User: A tryptophan sits on a helix in the site I want to bind, on an RTX toxin-activating lysine-acyltransferase from Gammaproteobacteria. I have a 90-residue minibinder to start from.

Target: MDKLNSYSQMGICFELLAHSDTHKNYSCASYLDTEICPANWLSQLRIYFNDAKIPVAFVTWAEVSQETEKELIDDSRALYHQDWNAGDNLYFNDFVAPWGGVRDILKDLTSNIFTDREAFSLSRHSDGKVKKKHRWIGKAFIKKES

Starting binder: GERRPGVEIHRRLRSYDGRPVVSVFVFFFSPADPDRVEGARFFRVPAEEAARLTLDEIEARARELLAEDAPLFQRSFARFGQRWLRRQRQ

Structure prediction before any mutation:
Amino acid sequence: MDKLNSYSQMGICFELLAHSDTHKNYSCASYLDTEICPANWLSQLRIYFNDAKIPVAFVTWAEVSQETEKELIDDSRALYHQDWNAGDNLYFNDFVAPWGGVRDILKDLTSNIFTDREAFSLSRHSDGKVKKKHRWIGKAFIKKES
Amino acid sequence: GERRPGVEIHRRLRSYDGRPVVSVFVFFFSPADPDRVEGARFFRVPAEEAARLTLDEIEARARELLAEDAPLFQRSFARFGQRWLRRQRQ
């Protein structure tokens, strides 16, 4: 049943978050509300398992408006609930991989899921300000000449 | 959005797995307050299937999904849907 699967996914995400050194200072309740629930609700979350079927990482993404992308960068803000599926710009939001493997996640996203799209992600300074916008290209992405 | 008695439907074309899909948001309003979302559901369908679905079939699929949700989860979806819909109308 999808409702039970949705709660199981939330539990897996919390356990993975608990092992992540880069997320240790986050409020769990705040992260749940802002980063897990909307992604889970919209099925814009992917959990990765090793060969023993044990969860090892997850990624969330959003489909944001141009206006939201600008605000994320210029105001160094997080997504609001209404932003997660409100536009055409694919945003890789957060990677939680306590034991590494972010490169493999990016390869999966670009090679298997979003093969004909481009996406962006943001790296941030320690104070939360946006440091750099990164561009990601699906392996089958073709920009049409006019 | 497509407005029906007590219901509003939003559809957007996306690409997943190199295939076109349609993201569908369905919002159910309170009979007592037509601006208050009391239920919401999201799902994706292949674009070819979406082209064949009627609005009645879309609404029915959303109601089936809601019927499977736990009551607390339904409240969470409604709250999220209310915020999303208000933003779209701005």
């Amino acid at each position: 049943m999808d409702k039970l699967n949705s709660y199981s996914q939330m539990g897996i995400c919390f356990e993975l978050l608990a092992h992540s050194d880069t997320h240790k200072n986050y409020s769990c309740a705040s992260y749940l509300d802002t980063e897990i629930c909307p992604a889970n609700w919209l099925s814009q979350l992917r959990i990765y398992f090793n060969d023993a079927k044990i969860p090892v990482a997850f990624v969330t993404w959003a489909e944001v408006s141009q206006e939201t992308e600008k605000e994320l960068i210029d105001d160094s803000r997080a997504l609001y609930h209404q932003d997660w599926n409100a536009g055409d710009n694919l945003y890789f939001n957060d990677f939680v991989a306590p034991w590494g493997g972010v490169r493999d996640i990016l390869k999966d996203l670009t090679s298997n899921i979003f093969t004909d799209r481009e996406a962006f992600s943001l790296s941030r300074h320690s104070d939360g300000k946006v440091k750099k916008k990164h561009r990601w290209i699906g392996k089958a992405f073709i920009k049409k000449e006019s | 959005g497509e407005r029906r008695p007590g219901v509003e439907i939003h559809r957007r074309l996306r690409s997943y797995d190199g295939r076109p899909v349609v993201s569908v948001f369905v919002f159910f309003f309170s009979p007592a307050d037509p601006d208050r979302v009391e239920g919401a559901r999201f799902f994706r369908v292949p674009a070819e299937e979406a082209a064949r679905l009627t609005l009645d079939e879309i609404e029915a699929r959303a109601r089936e999904l809601l019927a499977e949700d736990a009551p607390l989860f339904q409240r969470s979806f409604a709250r999220f849907g209310q915020r999303w819909l208000r933003r779209q109308r701005q």

Expert: That is the target's W41, and the binder's F77 and F80 rest against it. Elsewhere, the binder's second strand runs past the target's W61, E63 and D88. Every structure and binding outcome here is computed, not measured.

User: I need a binder at least as good as the working design, for now the starting one. Does the D17Y/D69E mutant clear that bar?

Expert: No, it is predicted to fall far short. D17 makes a backbone hydrogen bond with the target's I113, and D69 has no steady partner. The mutant has no reliable pose, and the old contacts don't explain why.

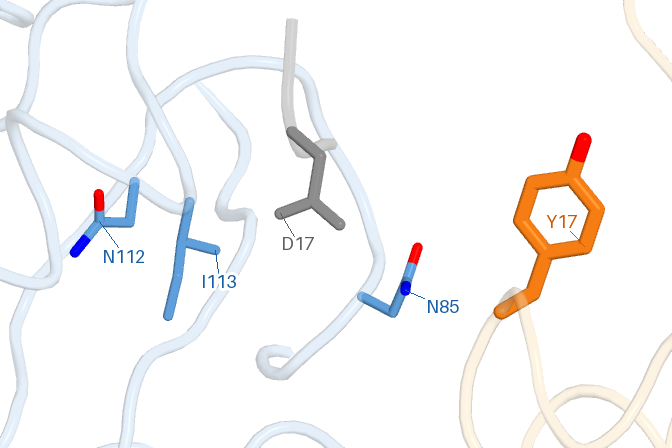
D17Y laid onto the earlier pose near N85, N112 and I113, with the old side chain gray, the new one orange and target residues blue. Here and below, any dashes link polar atoms that lie close in one sampled model; only those that persist from model to model count as bonds in the text.

User: Is S15G/A40I/R44E/E68D something I'd regret ordering?

Expert: Probably; predicted binding gets much worse, with no dependable placement. S15 hydrogen-bonds to the target's D116, and R44 to its Q44 and the backbone of L42 and S43. Glycine has no hydroxyl and glutamate cannot donate to backbone carbonyls, so either change could be responsible.

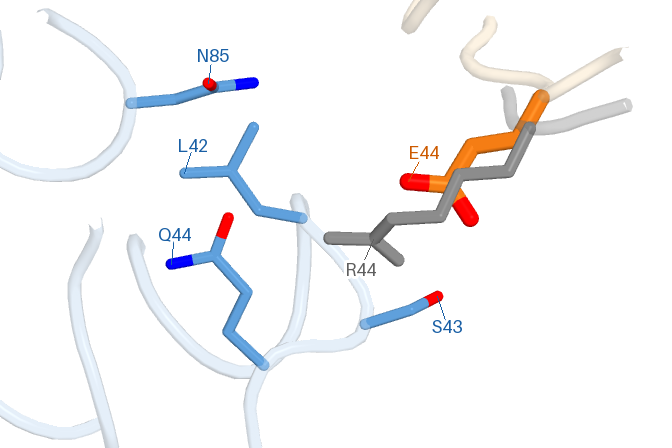
R44E beside the target's L42, S43, Q44 and N85.

User: Would A70T/R87Q strengthen the binder's grip?

Expert: Yes, the predicted grip strengthens greatly. In a binder loop, A70 only leans on the target's Y7, whereas threonine hydrogen-bonds to it. On the last helix, Q87 keeps arginine's packing against the target's Q82 without the charge. The new bond may help, though neither change is isolated. Both enter the working design.

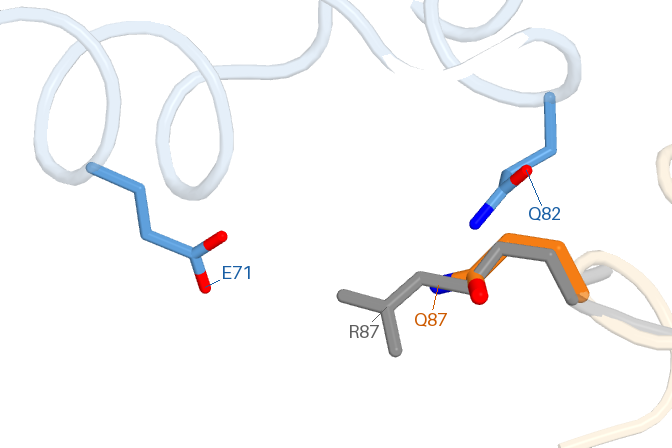
R87Q with the target's E71 and Q82.

User: Relative to that, is G18Q/Q87T tighter or looser?

Expert: Much looser, by prediction. The loop's G18 grazes the target, while glutamine lies against its D116; T87 still meets the target's Q82. The binder's Y16 loses a hydrogen bond to W61, and its R83 stops packing on H81. The loop may need glycine's flexibility, but the contacts don't settle it.

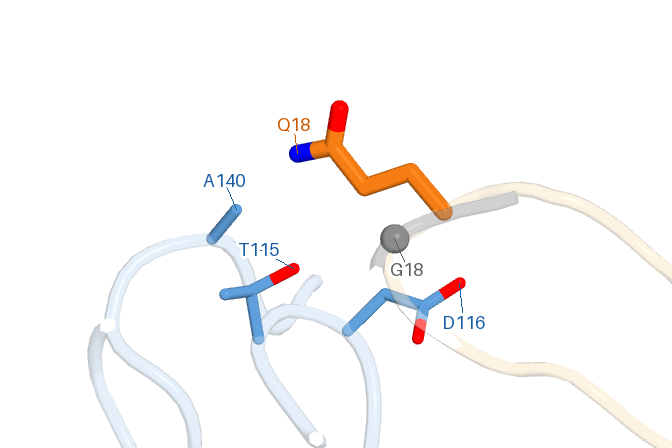
G18Q near the target's T115, D116 and A140.

User: Is binding preserved, improved or reduced following R12K/Y16A/R79Y/F80A?

Expert: Sharply reduced in the model, which finds no convincing pose. The alanines remove Y16's ring from the target's W61 and F114, and F80's from W41, L42 and H81. R79's salt bridge to the target's D33 and R12's bond to the G87 backbone are also at stake. Lost aromatic packing is a plausible cause.

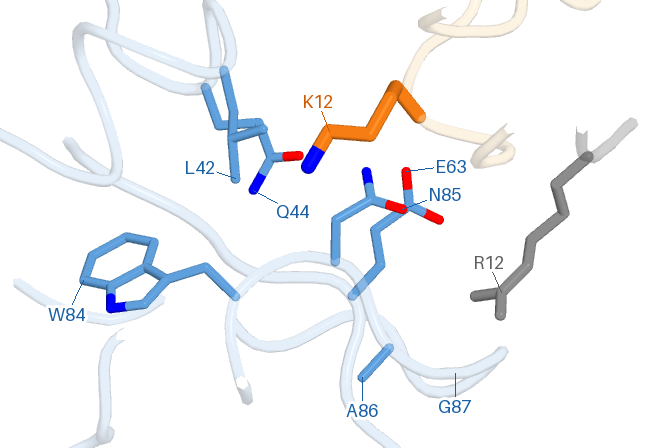
R12K laid onto the earlier pose, near the target's N85, A86 and G87.

User: Is D17Y/D69E/F80Y an upgrade or a downgrade?

Expert: A large predicted downgrade. Y17 keeps the backbone bond and packs against the target's N112 and I113, E69 bonds to its S6, and Y80 trades L42 for C37. The binder's R44 loses its bond to the target's Q44, but these mostly reasonable contacts leave the drop unexplained.

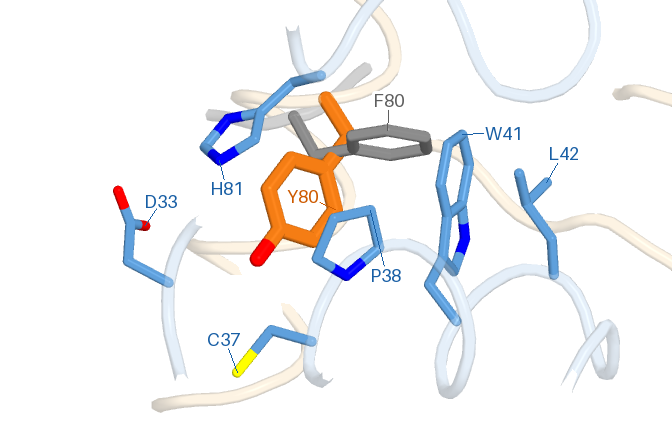
F80Y among the target's C37, W41, L42 and H81.

User: Does R14K/R83M/W84R at least match the working design?

Expert: No, it is expected to fall well below it. K14 retains the salt bridges to the target's E63 and D88. M83, however, loses the hydrogen bond to H81, R84 lacks tryptophan's packing on Q82, and the binder's R79 parts from D33. This suggests a loosened last helix.

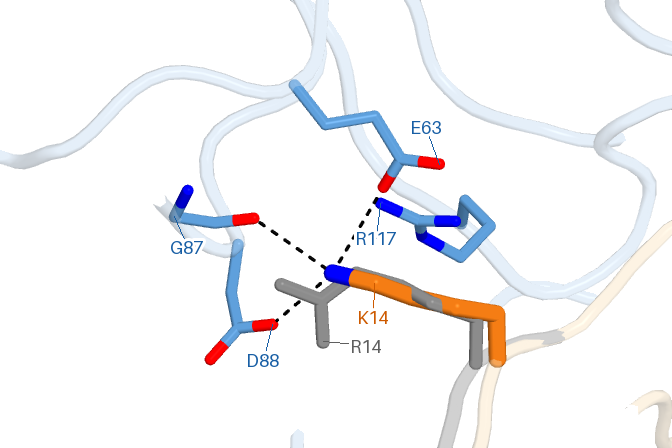
R14K with the target's E63, G87, D88 and R117.

User: Would I regret ordering S23Q/R41A/A51E/F80Y?

Expert: No, predicted binding improves. On the third strand, S23 has no steady contact, while the longer glutamine hydrogen-bonds to the target's E63 and N85. Y80 gives up L42 but lies against C37, P38, W41 and H81. A41 only brushes the target, and E51 stays clear. Since F80Y also appears in a losing mutant, it cannot simply take the credit. All four are carried forward.

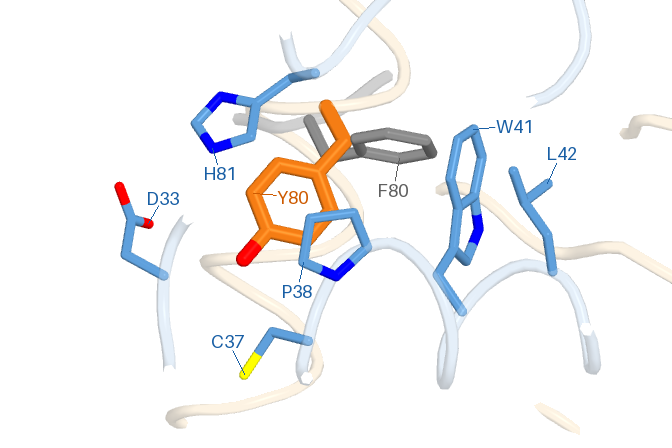
F80Y beside the target's C37, P38, W41 and H81.

User: Would Y16W/D17E/F42Q/F77V tighten the hold?

Expert: No, the modelled hold weakens considerably. W16 adds the target's W61 to its packing, and E17 keeps the backbone bond. Q42 brings polar bonds where phenylalanine lay on the target's L42, and the smaller V77 still touches W41. The binder's R12 loses its bonds to N85. Thinner cover over W41 might matter, though no clear cause emerges.

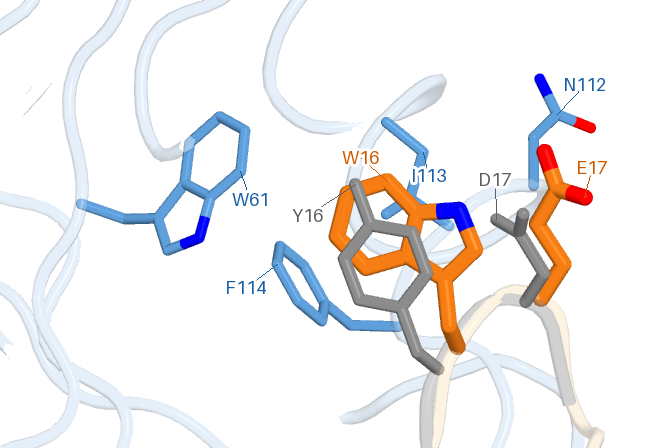
Y16W and D17E with the target's W61, N112, I113 and F114.

User: Does R12N/R14H/S15L/R83H bind more tightly or more loosely?

Expert: Far more loosely, the prediction says, and its position is uncertain. R12 bonds to the target's N85, R14 pairs with E63 and D88, S15 bonds to D116, and R83 to H81. Shorter replacements for the arginines and a leucine with no hydroxyl probably dismantle much of this polar network.

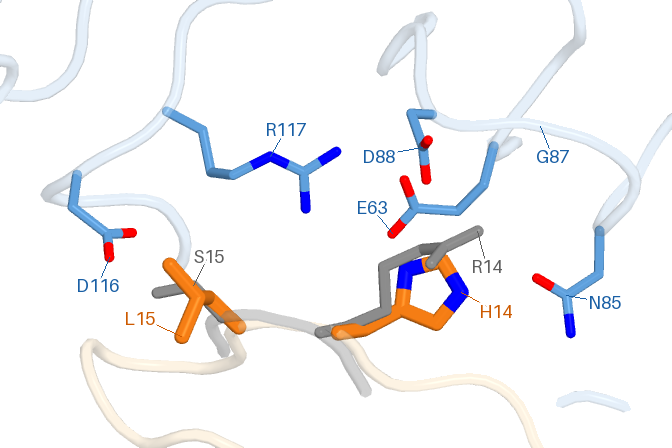
R14H and S15L near the target's E63, D88, D116 and R117.

User: Does F27Y/Y80S preserve, improve or reduce binding?

Expert: It greatly reduces computed binding, leaving no trustworthy pose. Both original rings touch the target's W41. Serine is probably too small to fill Y80's place, and a hydroxyl at binder position 27 may be unwelcome in a nonpolar contact.

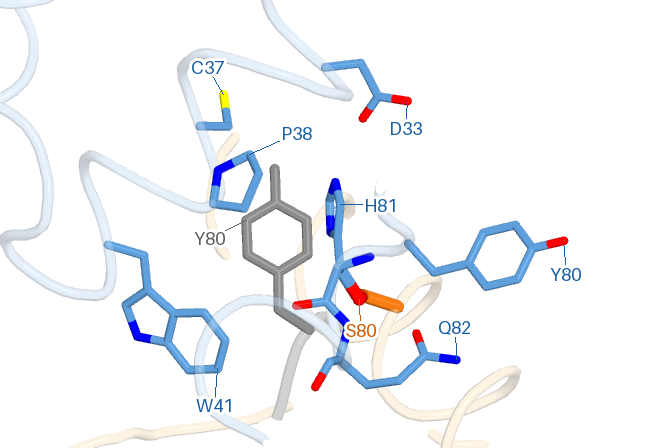
Y80S near the target's C37, P38, W41 and H81.

User: Upgrade or downgrade for D17S/F73Y?

Expert: A steep downgrade in the prediction, without a settled pose. Serine could in principle keep D17's backbone bond. F73 nestles against the target's S6, Y7 and C37, where an added hydroxyl may not fit, although the two effects can't be separated.

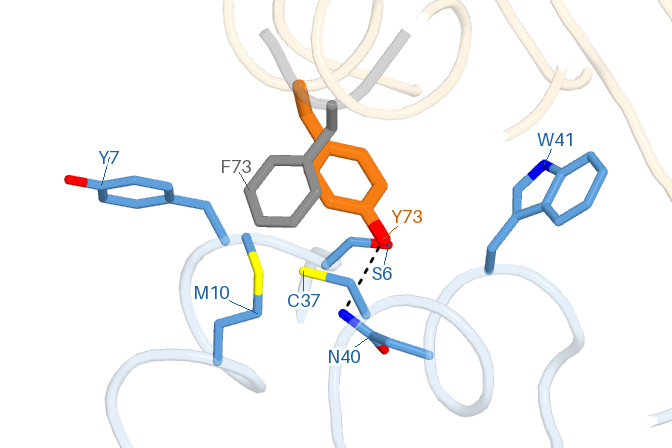
F73Y among the target's S6, Y7, M10 and C37.

User: Is R14E/Q88N at least as good as the working design?

Expert: No, it is predicted to be far worse and cannot be placed reliably. The binder's Q88 hardly reaches the target, but R14 forms salt bridges with its E63 and D88. Glutamate would face those acids with a like charge, making repulsion the likeliest explanation.

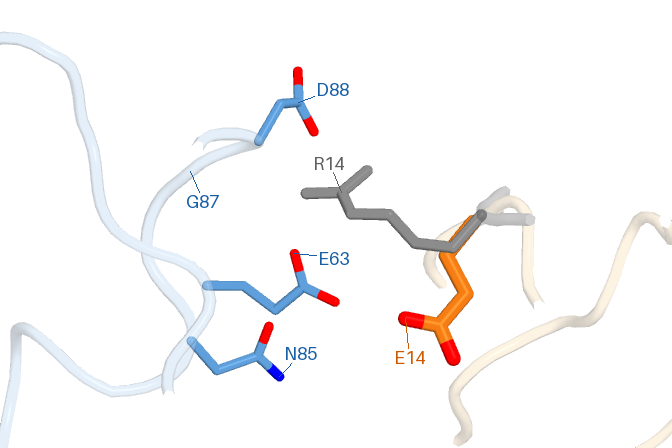
R14E with the target's E63, N85, G87 and D88.

User: Would ordering Q23V/T70D/Y80W be a mistake?

Expert: Probably; expected binding drops a long way, and no firm pose emerges. Valine cannot make Q23's bonds to the target's E63 and N85. Aspartate puts a charge where T70 bonds to and packs on Y7, and tryptophan may crowd Y80's space beside W41. Any could contribute.

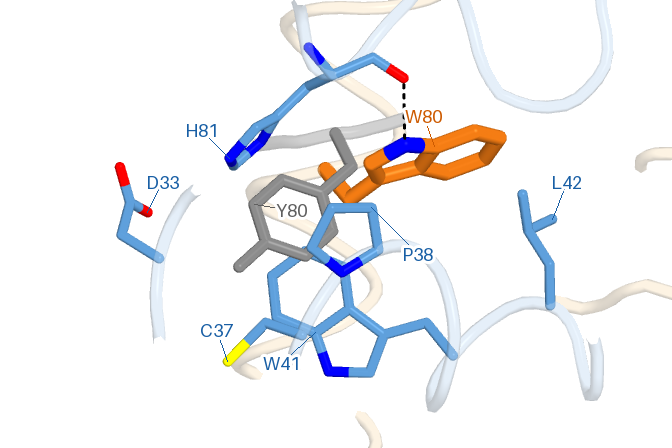
Y80W beside the target's C37, P38, W41 and H81.

User: Would Y16R/F25M/F73E give a stronger grip?

Expert: No, a much weaker one in the model, with no credible pose. Y16 lies on the target's I113 and F114, F25 on W41, L42 and N85, and F73 on S6, Y7 and C37. Losing these rings, two of them to charged side chains, probably suits such largely nonpolar patches poorly.

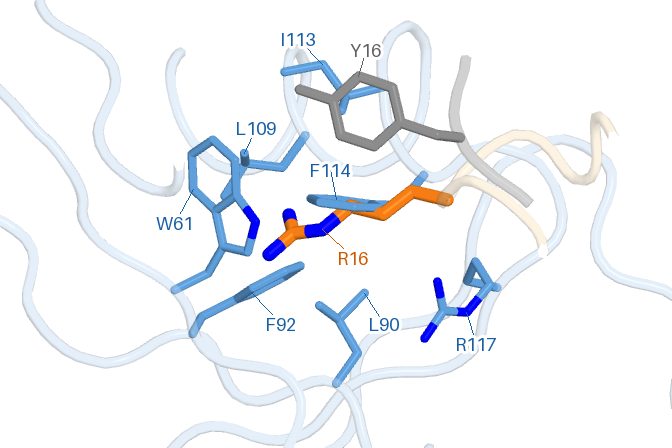
Y16R laid onto the earlier pose, near the target's W61, I113, F114 and R117.

User: Is D17Y/F42A/D69E tighter or looser than the working design?

Expert: Tighter, as predicted. Y17 adds packing on the target's N112 and I113 to the backbone bond, and the previously idle position 69 now bonds to S6. A42 largely vacates F42's contact with L42. The binder's Y16 regains W61, while R14 swaps its E63 salt bridge for a bond to N85 and R12 lets go of N85.

D17Y/D69E appears in losing mutants too, so its value seems to depend on the surrounding sequence, perhaps F42A or the changes adopted since. All three join the working design.

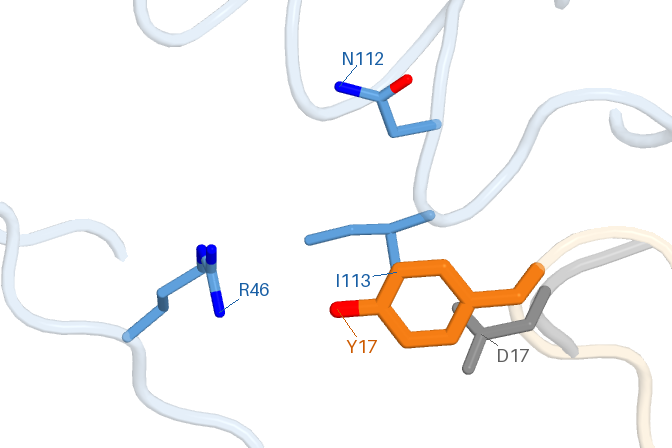
D17Y with the target's R46, N112 and I113.

User: What happens to binding with Y17I/R44H/Y80R?

Expert: It is predicted to fall heavily, with no dependable pose. Y80 now hydrogen-bonds to the target's D33 while packing around W41, a pairing arginine may not reproduce. Histidine may be too short for R44's bonds to the target's L42 and S43 backbone, and isoleucine removes Y17's ring.

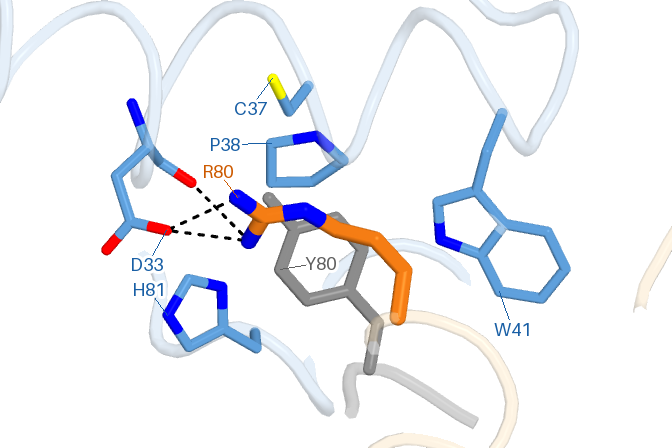
Y80R among the target's D33, C37, P38, W41 and H81.

User: And is Y17H/R44I/R79H/Q87D a step up or down?

Expert: A big step down, computationally. H17 keeps the target's I113 but loses N112, and D87 still meets Q82. I44 and H79 have no steady contacts, forfeiting the L42 and S43 backbone bonds and the D33 salt bridge, and the binder's Y16 leaves W61. The arginines' reach is plausibly what is missed.

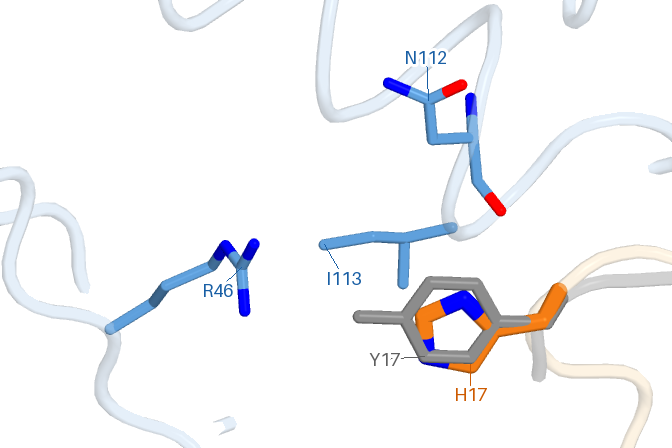
Y17H near the target's R46, N112 and I113.

User: Which design comes out best, and what does this target want?

Expert: The best carries D17Y/S23Q/R41A/F42A/A51E/D69E/A70T/F80Y/R87Q. It is predicted to bind far better than the start, with a confidently modelled interface.

Final binder: GERRPGVEIHRRLRSYYGRPVVQVFVFFFSPADPDRVEGAAAFRVPAEEAERLTLDEIEARARELLAEETPLFQRSFARYGQRWLRQQRQ

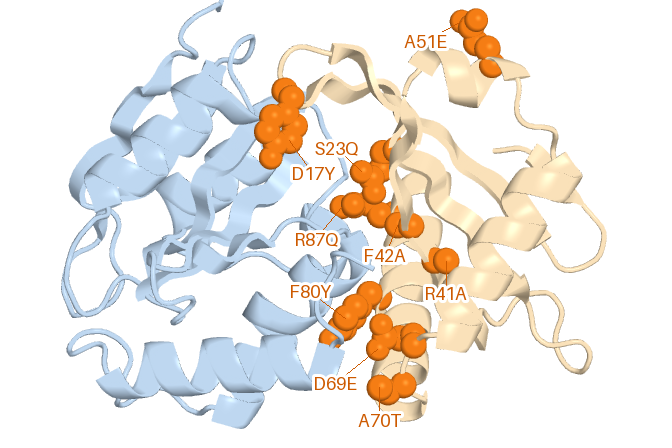
The final complex, with the target pale blue, the binder pale orange and side chains that differ from the start as orange spheres.

The predictions favor aromatic cover around the target's W41, supplied by the binder's F25, F27, F77 and Y80, with Y80 also bonding to D33. They favor F73 against the target's S6, Y7, M10 and C37, and Y16 and Y17 along the W61 and N112 to F114 patch.

Around those rings, they favor long, positive side chains: binder R14 at the target's D88, R79 at D33, R83 at H81 and R44 at the L42 and S43 backbone. Smaller polar contacts complete the interface, with binder S15 at D116, E69 at S6, T70 at Y7 and Q87 at Q82.

They disfavor an acid at binder position 14, shortening those arginines, and small or charged replacements for the rings at 16, 73 and 80, although F42 can give way to alanine. Every mutant combines changes, so these preferences are inferences, and a change that loses in one setting can belong to a winner in another.